How does a small helical protein grip a surface where aromatic rings lie beside an arginine and an asparagine? Rings offer nonpolar area to bury, while polar groups need new partners if they give up their water. This site on an IPExxxVDY family protein from a Flavobacteriales bacterium poses that problem to a 64-residue minibinder.

Target sequence: MAKTTRIRLDVEPDPEVHVIGISSHVNDYRLCWALNLSLGIALARRDRDILDIAPEGTSRHAAFDHDDPETLVRYTLVSNRGGAGLLLKDQRSADFFLVVDEQAPVAPEVLLERVRAADFVLAAYRVPFDQLRAGHKLLQ

Starting binder: NPKEEFAEDYAEAGLKEYREALGNPKKLADAESDLEYFEKEMAPYVPPEKREELLRRIAEVRAQ

Backbone model:
Amino acid sequence: MAKTTRIRLDVEPDPEVHVIGISSHVNDYRLCWALNLSLGIALARRDRDILDIAPEGTSRHAAFDHDDPETLVRYTLVSNRGGAGLLLKDQRSADFFLVVDEQAPVAPEVLLERVRAADFVLAAYRVPFDQLRAGHKLLQ
Amino acid sequence: NPKEEFAEDYAEAGLKEYREALGNPKKLADAESDLEYFEKEMAPYVPPEKREELLRRIAEVRAQ
């Protein structure tokens, strides 16, 4: 009846990032413009989409980056939706993820408030990285 | 200038969306909303020559 479960202790530190899931009805560029205004940043389209290669096909997911030249903090907006489905399938309610280096000078609670205040953001919530089954896909 | 570059990219994406929406009234309403947002909120950040070019192209796609 019961199967033996092996617990592995592969101690790799979680990435030092905050992840915010965002629900929004507008396209990626319009949301990105609103976030740039609300956060005071300059997200710009990455040259290469994130590729998700899965049995059901390959999906392309837009990504937008801002690297603060003074603090070296990176902000990345990633589309969860692509042509072949979701990037993070366990996060069905999120249309986008905002990924921010933990070293950002803004407190994560303030960051969340500013994201929630941006136009077109229907909902936003922090997601601990260890609760993302395929969270490494956001870090490419 | 990041705002100028972003606004230009937005307009290009909106023009593509509009062309792909032709023949689909629901998609066309969404595409129209996206172009109207550009005209109202972003176009002022685009340099005048490029702004005039983009607005002309928007008028052309609306005329089909």

All structures here are modelled, so every effect on binding is a prediction and not a measurement.

Initially, the binder's first helix meets the target through P2, F6, Y10 and A13, and its second through S33, D34, Y37, M42 and Y45. Each candidate carries one mutation in the incumbent, the best binder so far, and is compared with it.

## Candidate 1

Is the M42→L variant predicted to bind the target more tightly than the incumbent?

Result: No; predicted binding is far weaker. Binder M42, in the second helix, rests against target W33, but with leucine no reliable complex emerges. Both side chains are nonpolar, so the difficulty may be leucine's particular shape.

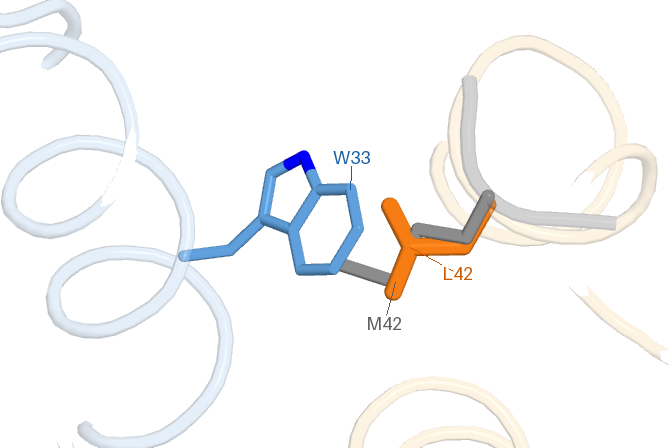
M42→L beside target W33, with the old side chain gray, the new one orange and target residues blue. Each close-up shows one of several predicted models, with close polar atoms joined by dashes; the discussion ignores those that don't recur across predictions.

## Candidate 2

Can the Y37→Q variant out-bind the incumbent?

Result: No, it is predicted to fall far short. The ring of binder Y37, in the second helix, lies against target R30, W33 and F120. The glutamine variant cannot be placed on the target with confidence. A flexible amide is probably a poor substitute for a broad ring among these neighbours.

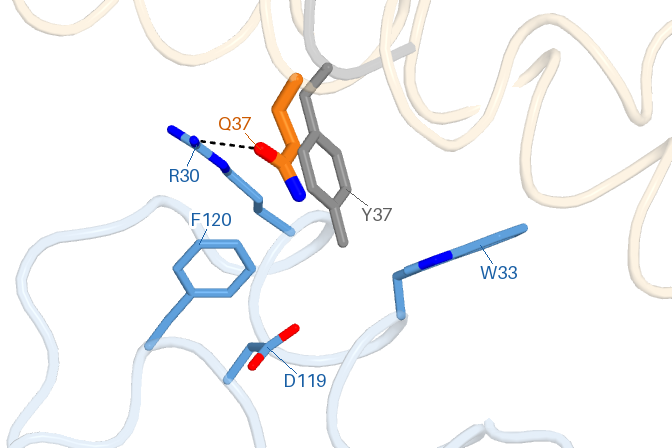
Y37→Q with target R30, W33, D119 and F120.

## Candidate 3

Does Y37→F cost us anything in binding to the target?

Result: No, it gains predicted binding, and this candidate becomes the incumbent. Binder F37 meets target R30, W33 and F120, just as tyrosine does. The only chemical difference is the missing hydroxyl, which suggests that the ring does the useful work and that the polar tip is costly to shield from water.

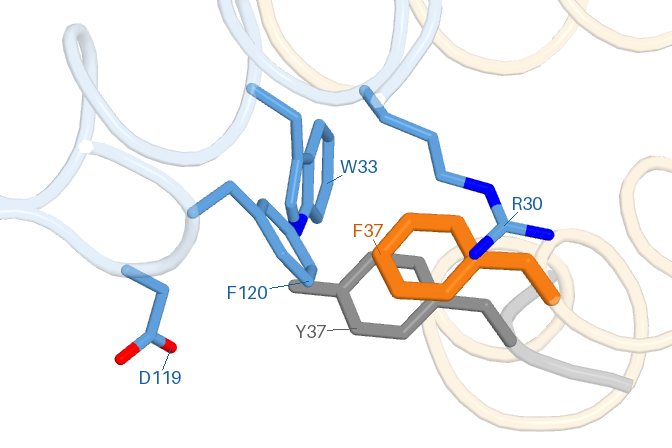
Y37→F among target R30, W33, D119 and F120.

## Candidate 4

If S33→W is made, would you call the variant a stronger or weaker binder?

Result: Weaker, by a large computed margin. Binder S33, in the second helix, hydrogen-bonds with target R30, partly through backbone atoms. With tryptophan there, the binder has no dependable bound position. A bulky indole may crowd the arginine that serine approaches so closely.

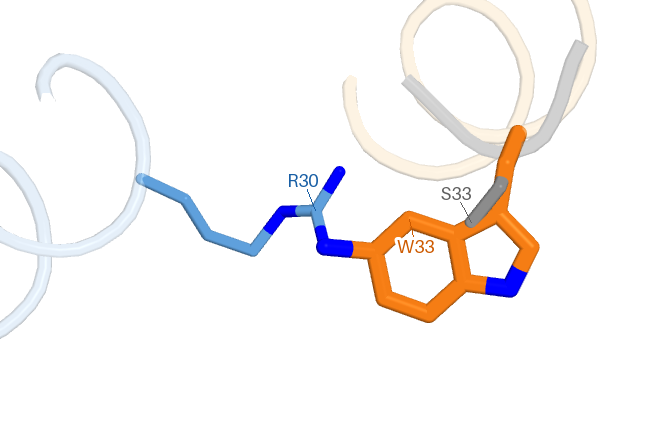
Binder S33→W next to target R30.

## Candidate 5

Is the F37→D variant expected to hold the target more tightly than the incumbent?

Result: No; modelled binding is much weaker. The phenyl ring that touches target R30, W33 and F120 is gone, and no trustworthy complex remains. Aspartate could in principle pair with arginine, but it is short and charged, and probably cannot cover the neighbouring aromatic surface.

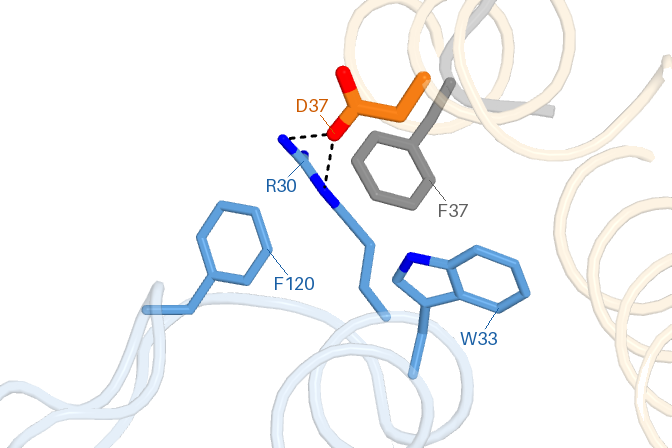
F37→D with target R30, W33 and F120.

## Candidate 6

Can the F37→N variant out-bind the incumbent?

Result: No, its predicted binding falls far short. Where binder F37 sits against target R30, W33 and F120, asparagine leaves the whole binding arrangement uncertain. Asparagine is neutral and about the size of aspartate, so charge alone seems unlikely to explain the previous loss. Both replace a large nonpolar face with a small polar group.

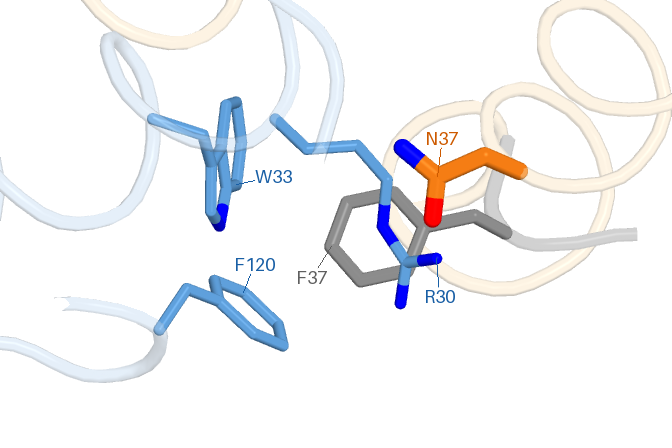
F37→N beside target R30, W33 and F120.

## Candidate 7

Does F37→E cost us any binding?

Result: Yes, a great deal of predicted binding is lost. Glutamate reaches farther than aspartate, yet it too gives no convincing complex. Extra length apparently does not let a carboxylate replace the ring's contacts with target R30, W33 and F120, and the incumbent keeps F37.

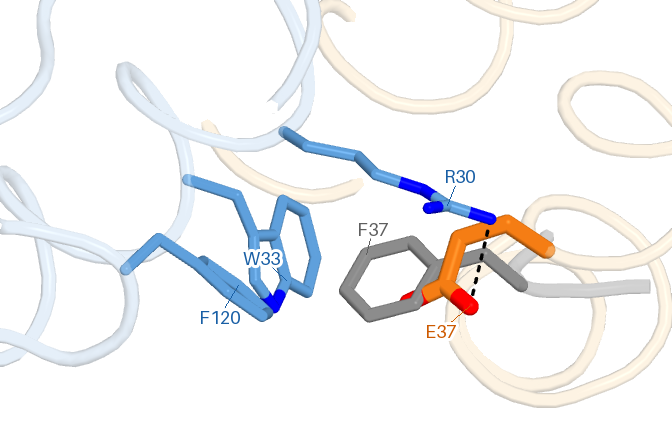
F37→E near target R30, W33 and F120.

## Candidate 8

With A13→F, would you expect a stronger or weaker binder?

Result: Stronger, as modelled, and F13 joins F37 in the incumbent. Binder A13, in the first helix, touches only target Y29. Phenylalanine keeps that contact and also reaches target N27. The gain plausibly comes from covering surface that a methyl group is too small to reach.

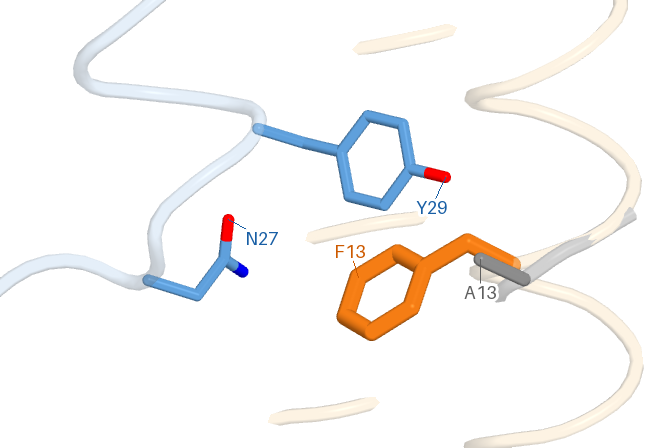
A13→F with target N27 and Y29.

## Candidate 9

Does the S33→Y variant bind more tightly than the incumbent?

Result: No; computed binding is far weaker. Binder Y33 leans against target R30, but serine's hydrogen bonds to that residue disappear. Together with the tryptophan candidate, this suggests that a large aromatic side chain fits badly here, even when it makes contact.

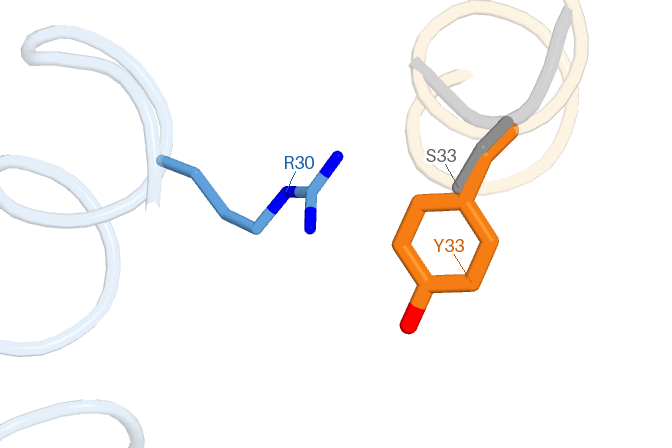
S33→Y beside target R30.

## Candidate 10

Can the Y10→L variant out-bind the incumbent?

Result: No, it is expected to bind much more weakly. Binder Y10, in the first helix, contacts target Y29, and so does leucine, so the contacts alone do not explain the loss. One possibility is that a flat ring matches the target's tyrosine better than a branched aliphatic group does.

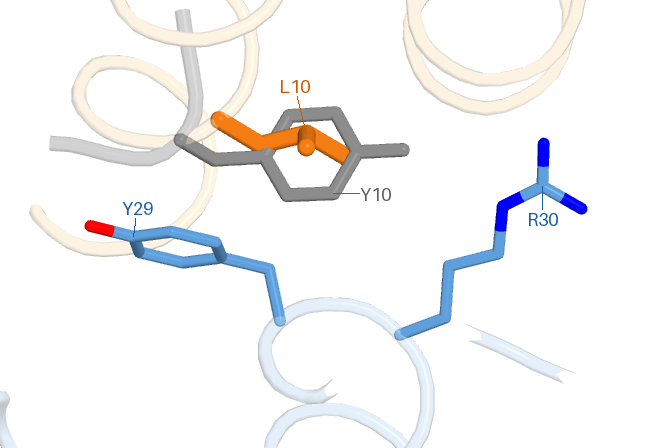
Y10→L with target Y29 and R30.

## Candidate 11

Is there a binding cost to M42→V?

Result: No, predicted binding improves, and V42 is carried forward with F13 and F37. Valine touches target W33, as methionine does. Being compact, it may fit that spot with less flexibility to surrender. Leucine, which is longer and branches farther from the backbone, fares badly in the starting design, so shape seems to matter beyond hydrophobicity.

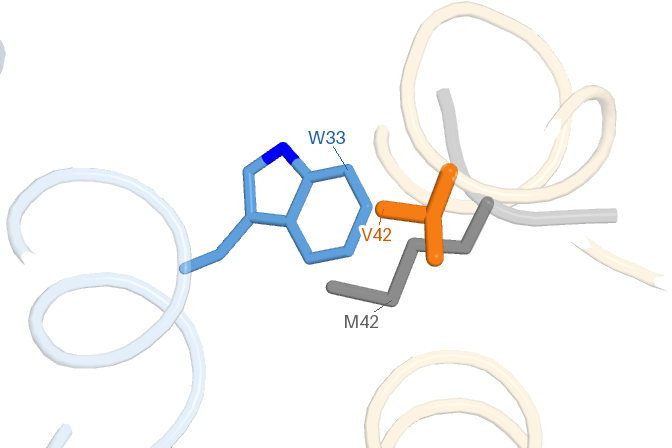
M42→V against target W33.

## Candidate 12

Would L15→I make a stronger or weaker binder?

Result: Neither; predicted binding is comparable to before, and L15 stays. This position in the binder's first helix makes no lasting target contact with either side chain. Exchanging similar nonpolar residues away from the interface presumably leaves the binding face undisturbed.

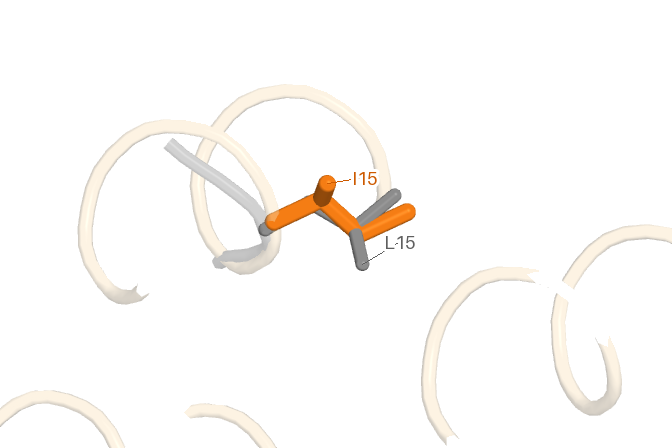
L15→I, with no target residue near enough to draw.

## Candidate 13

Does the D34→S variant grip the target more tightly than the incumbent?

Result: No, modelled binding is essentially unchanged, and D34 is retained. In the binder's second helix, D34 hydrogen-bonds to target N27 and forms a salt bridge with target R30. Serine keeps only the bond to N27, and the backbone hydrogen bond between binder S33 and target R30 also goes. Meanwhile, binder K3 gains contact with target W33, and binder F6 with target L43. Either these gains compensate, or the lost polar contacts contribute little.

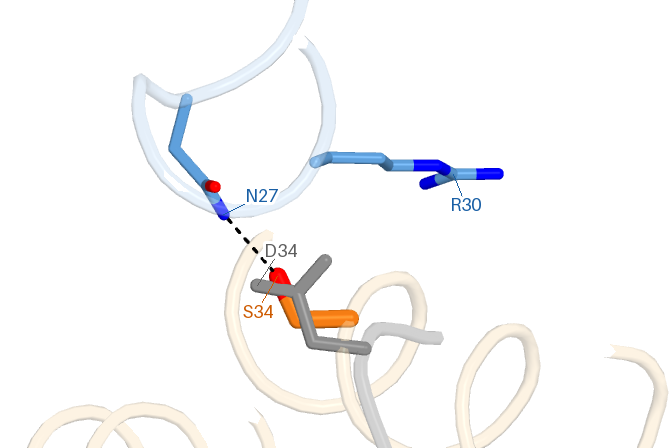
D34→S with target N27 and R30.

## Candidate 14

Can the D9→I variant out-bind the incumbent?

Result: No, it falls far behind in predicted binding. Either residue at this first-helix position only grazes target Y29. The changes lie elsewhere: binder F6 loses target Y29 and F64 while gaining L43, and binder Y45 picks up target L37. The binder may be settling into a less favorable position.

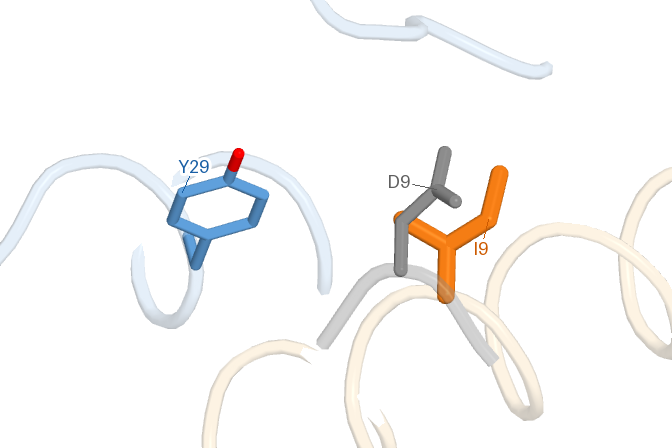
D9→I near target Y29.

## Candidate 15

Does S33→E cost us anything in binding?

Result: No cost; computed binding holds, though without a gain the incumbent keeps S33. Glutamate gives up serine's hydrogen bonds and only brushes target R30. Those bonds therefore look dispensable, and the losses with tryptophan and tyrosine more likely reflect rigid bulk, which a flexible glutamate avoids.

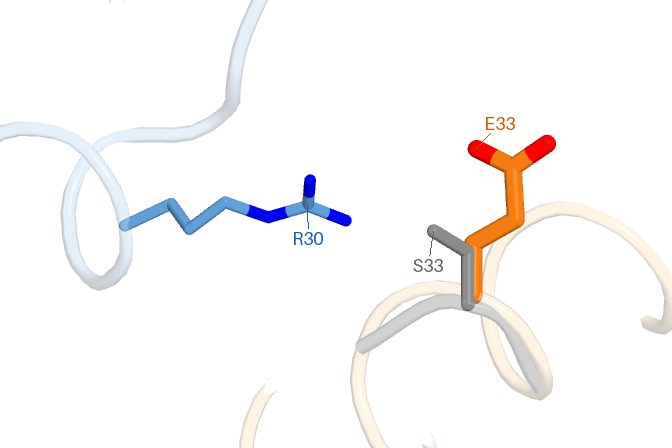
S33→E next to target R30.

## Candidate 16

If F37→L is made, would you call the binder stronger or weaker?

Result: Weaker, by prediction, though the drop is smaller than with the polar replacements. Leucine still meets target R30 and W33 but misses F120. Elsewhere, binder P2, F6 and Y10 lose target A42, F64 and R30 respectively, while binder D9 gains target Y29 and binder E41 gains target W33. A nonpolar side chain seems to do part of the job, with a ring needed to span the whole patch.

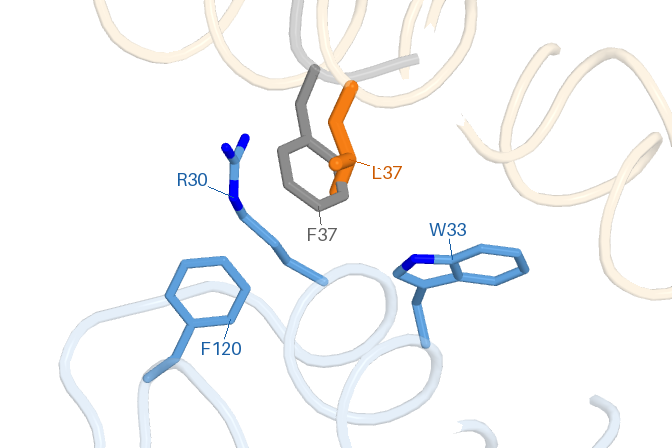
F37→L among target R30, W33 and F120.

## Candidate 17

Is the D9→F variant predicted to bind more tightly than the incumbent?

Result: No; predicted binding is much weaker. Like aspartate, phenylalanine hardly reaches target Y29, and a new contact between binder F6 and target L43 does not explain the loss. Since both hydrophobic replacements fare poorly, binder D9 may help through its charge or its affinity for water.

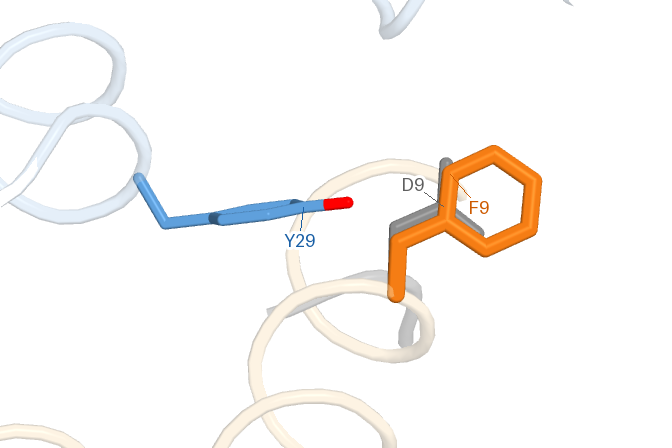
D9→F beside target Y29.

## Candidate 18

Can the E41→L variant out-bind the incumbent?

Result: No, it is computed to fall far short, and E41 stays. At this second-helix position, both glutamate and leucine merely skim target W33, so the contacts offer no explanation. As at binder position 9, the mutation may remove a useful charge without burying much nonpolar surface in return.

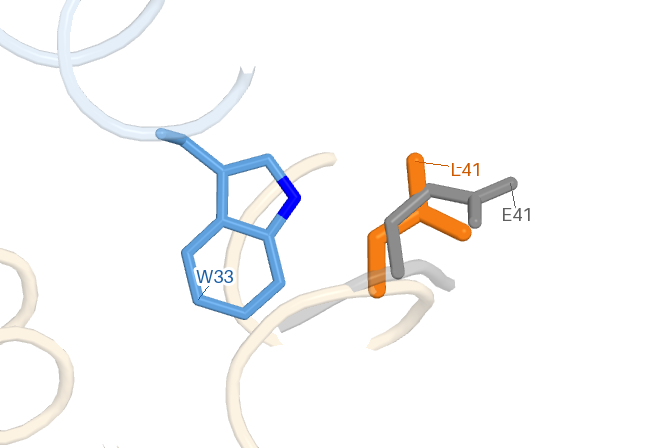
E41→L near target W33.

## What this target wants

The best design overall is candidate 11, which combines A13→F, Y37→F and M42→V. Its interface is modelled with confidence, and its predicted binding is far better than that of the starting design.

Final binder: NPKEEFAEDYAEFGLKEYREALGNPKKLADAESDLEFFEKEVAPYVPPEKREELLRRIAEVRAQ

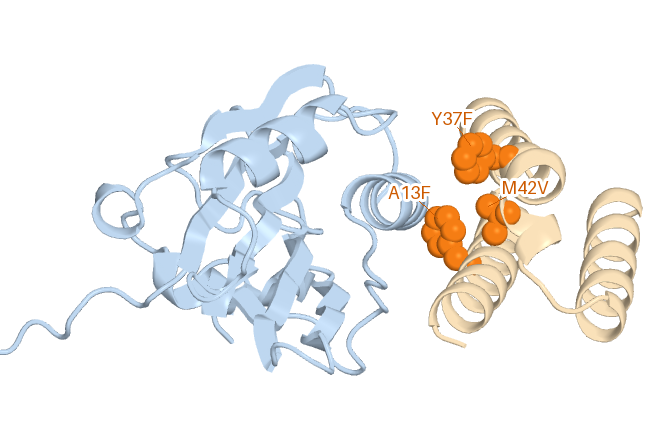
The whole final complex, with the target pale blue, the binder pale orange and the side chains that differ from the start as orange spheres.

The predictions favor well-fitted nonpolar side chains against the target's aromatic residues. The clearest preference is phenylalanine at binder position 37, spanning target R30, W33 and F120; tyrosine and leucine do less well, and amides and acids far worse. On the first helix, they favor phenylalanine at 13, covering target N27 and Y29, and tyrosine over leucine at 10. At binder position 42, against target W33, they favor compact valine over methionine and strongly disfavor leucine.

Binder F6 also lies against target Y29, C32, W33 and F64, while binder P2 meets target A42 and binder Y45 meets target W33. None of these binder positions is varied, so their preferences remain unknown.

Near target R30, the predictions allow a choice of polar residues: serine or glutamate at binder position 33, and aspartate or serine at 34. They favor keeping bulky aromatics out of position 33, and keeping the binder's acidic D9 and E41 at the edge of the interface, where each hydrophobic replacement tried sharply weakens predicted binding.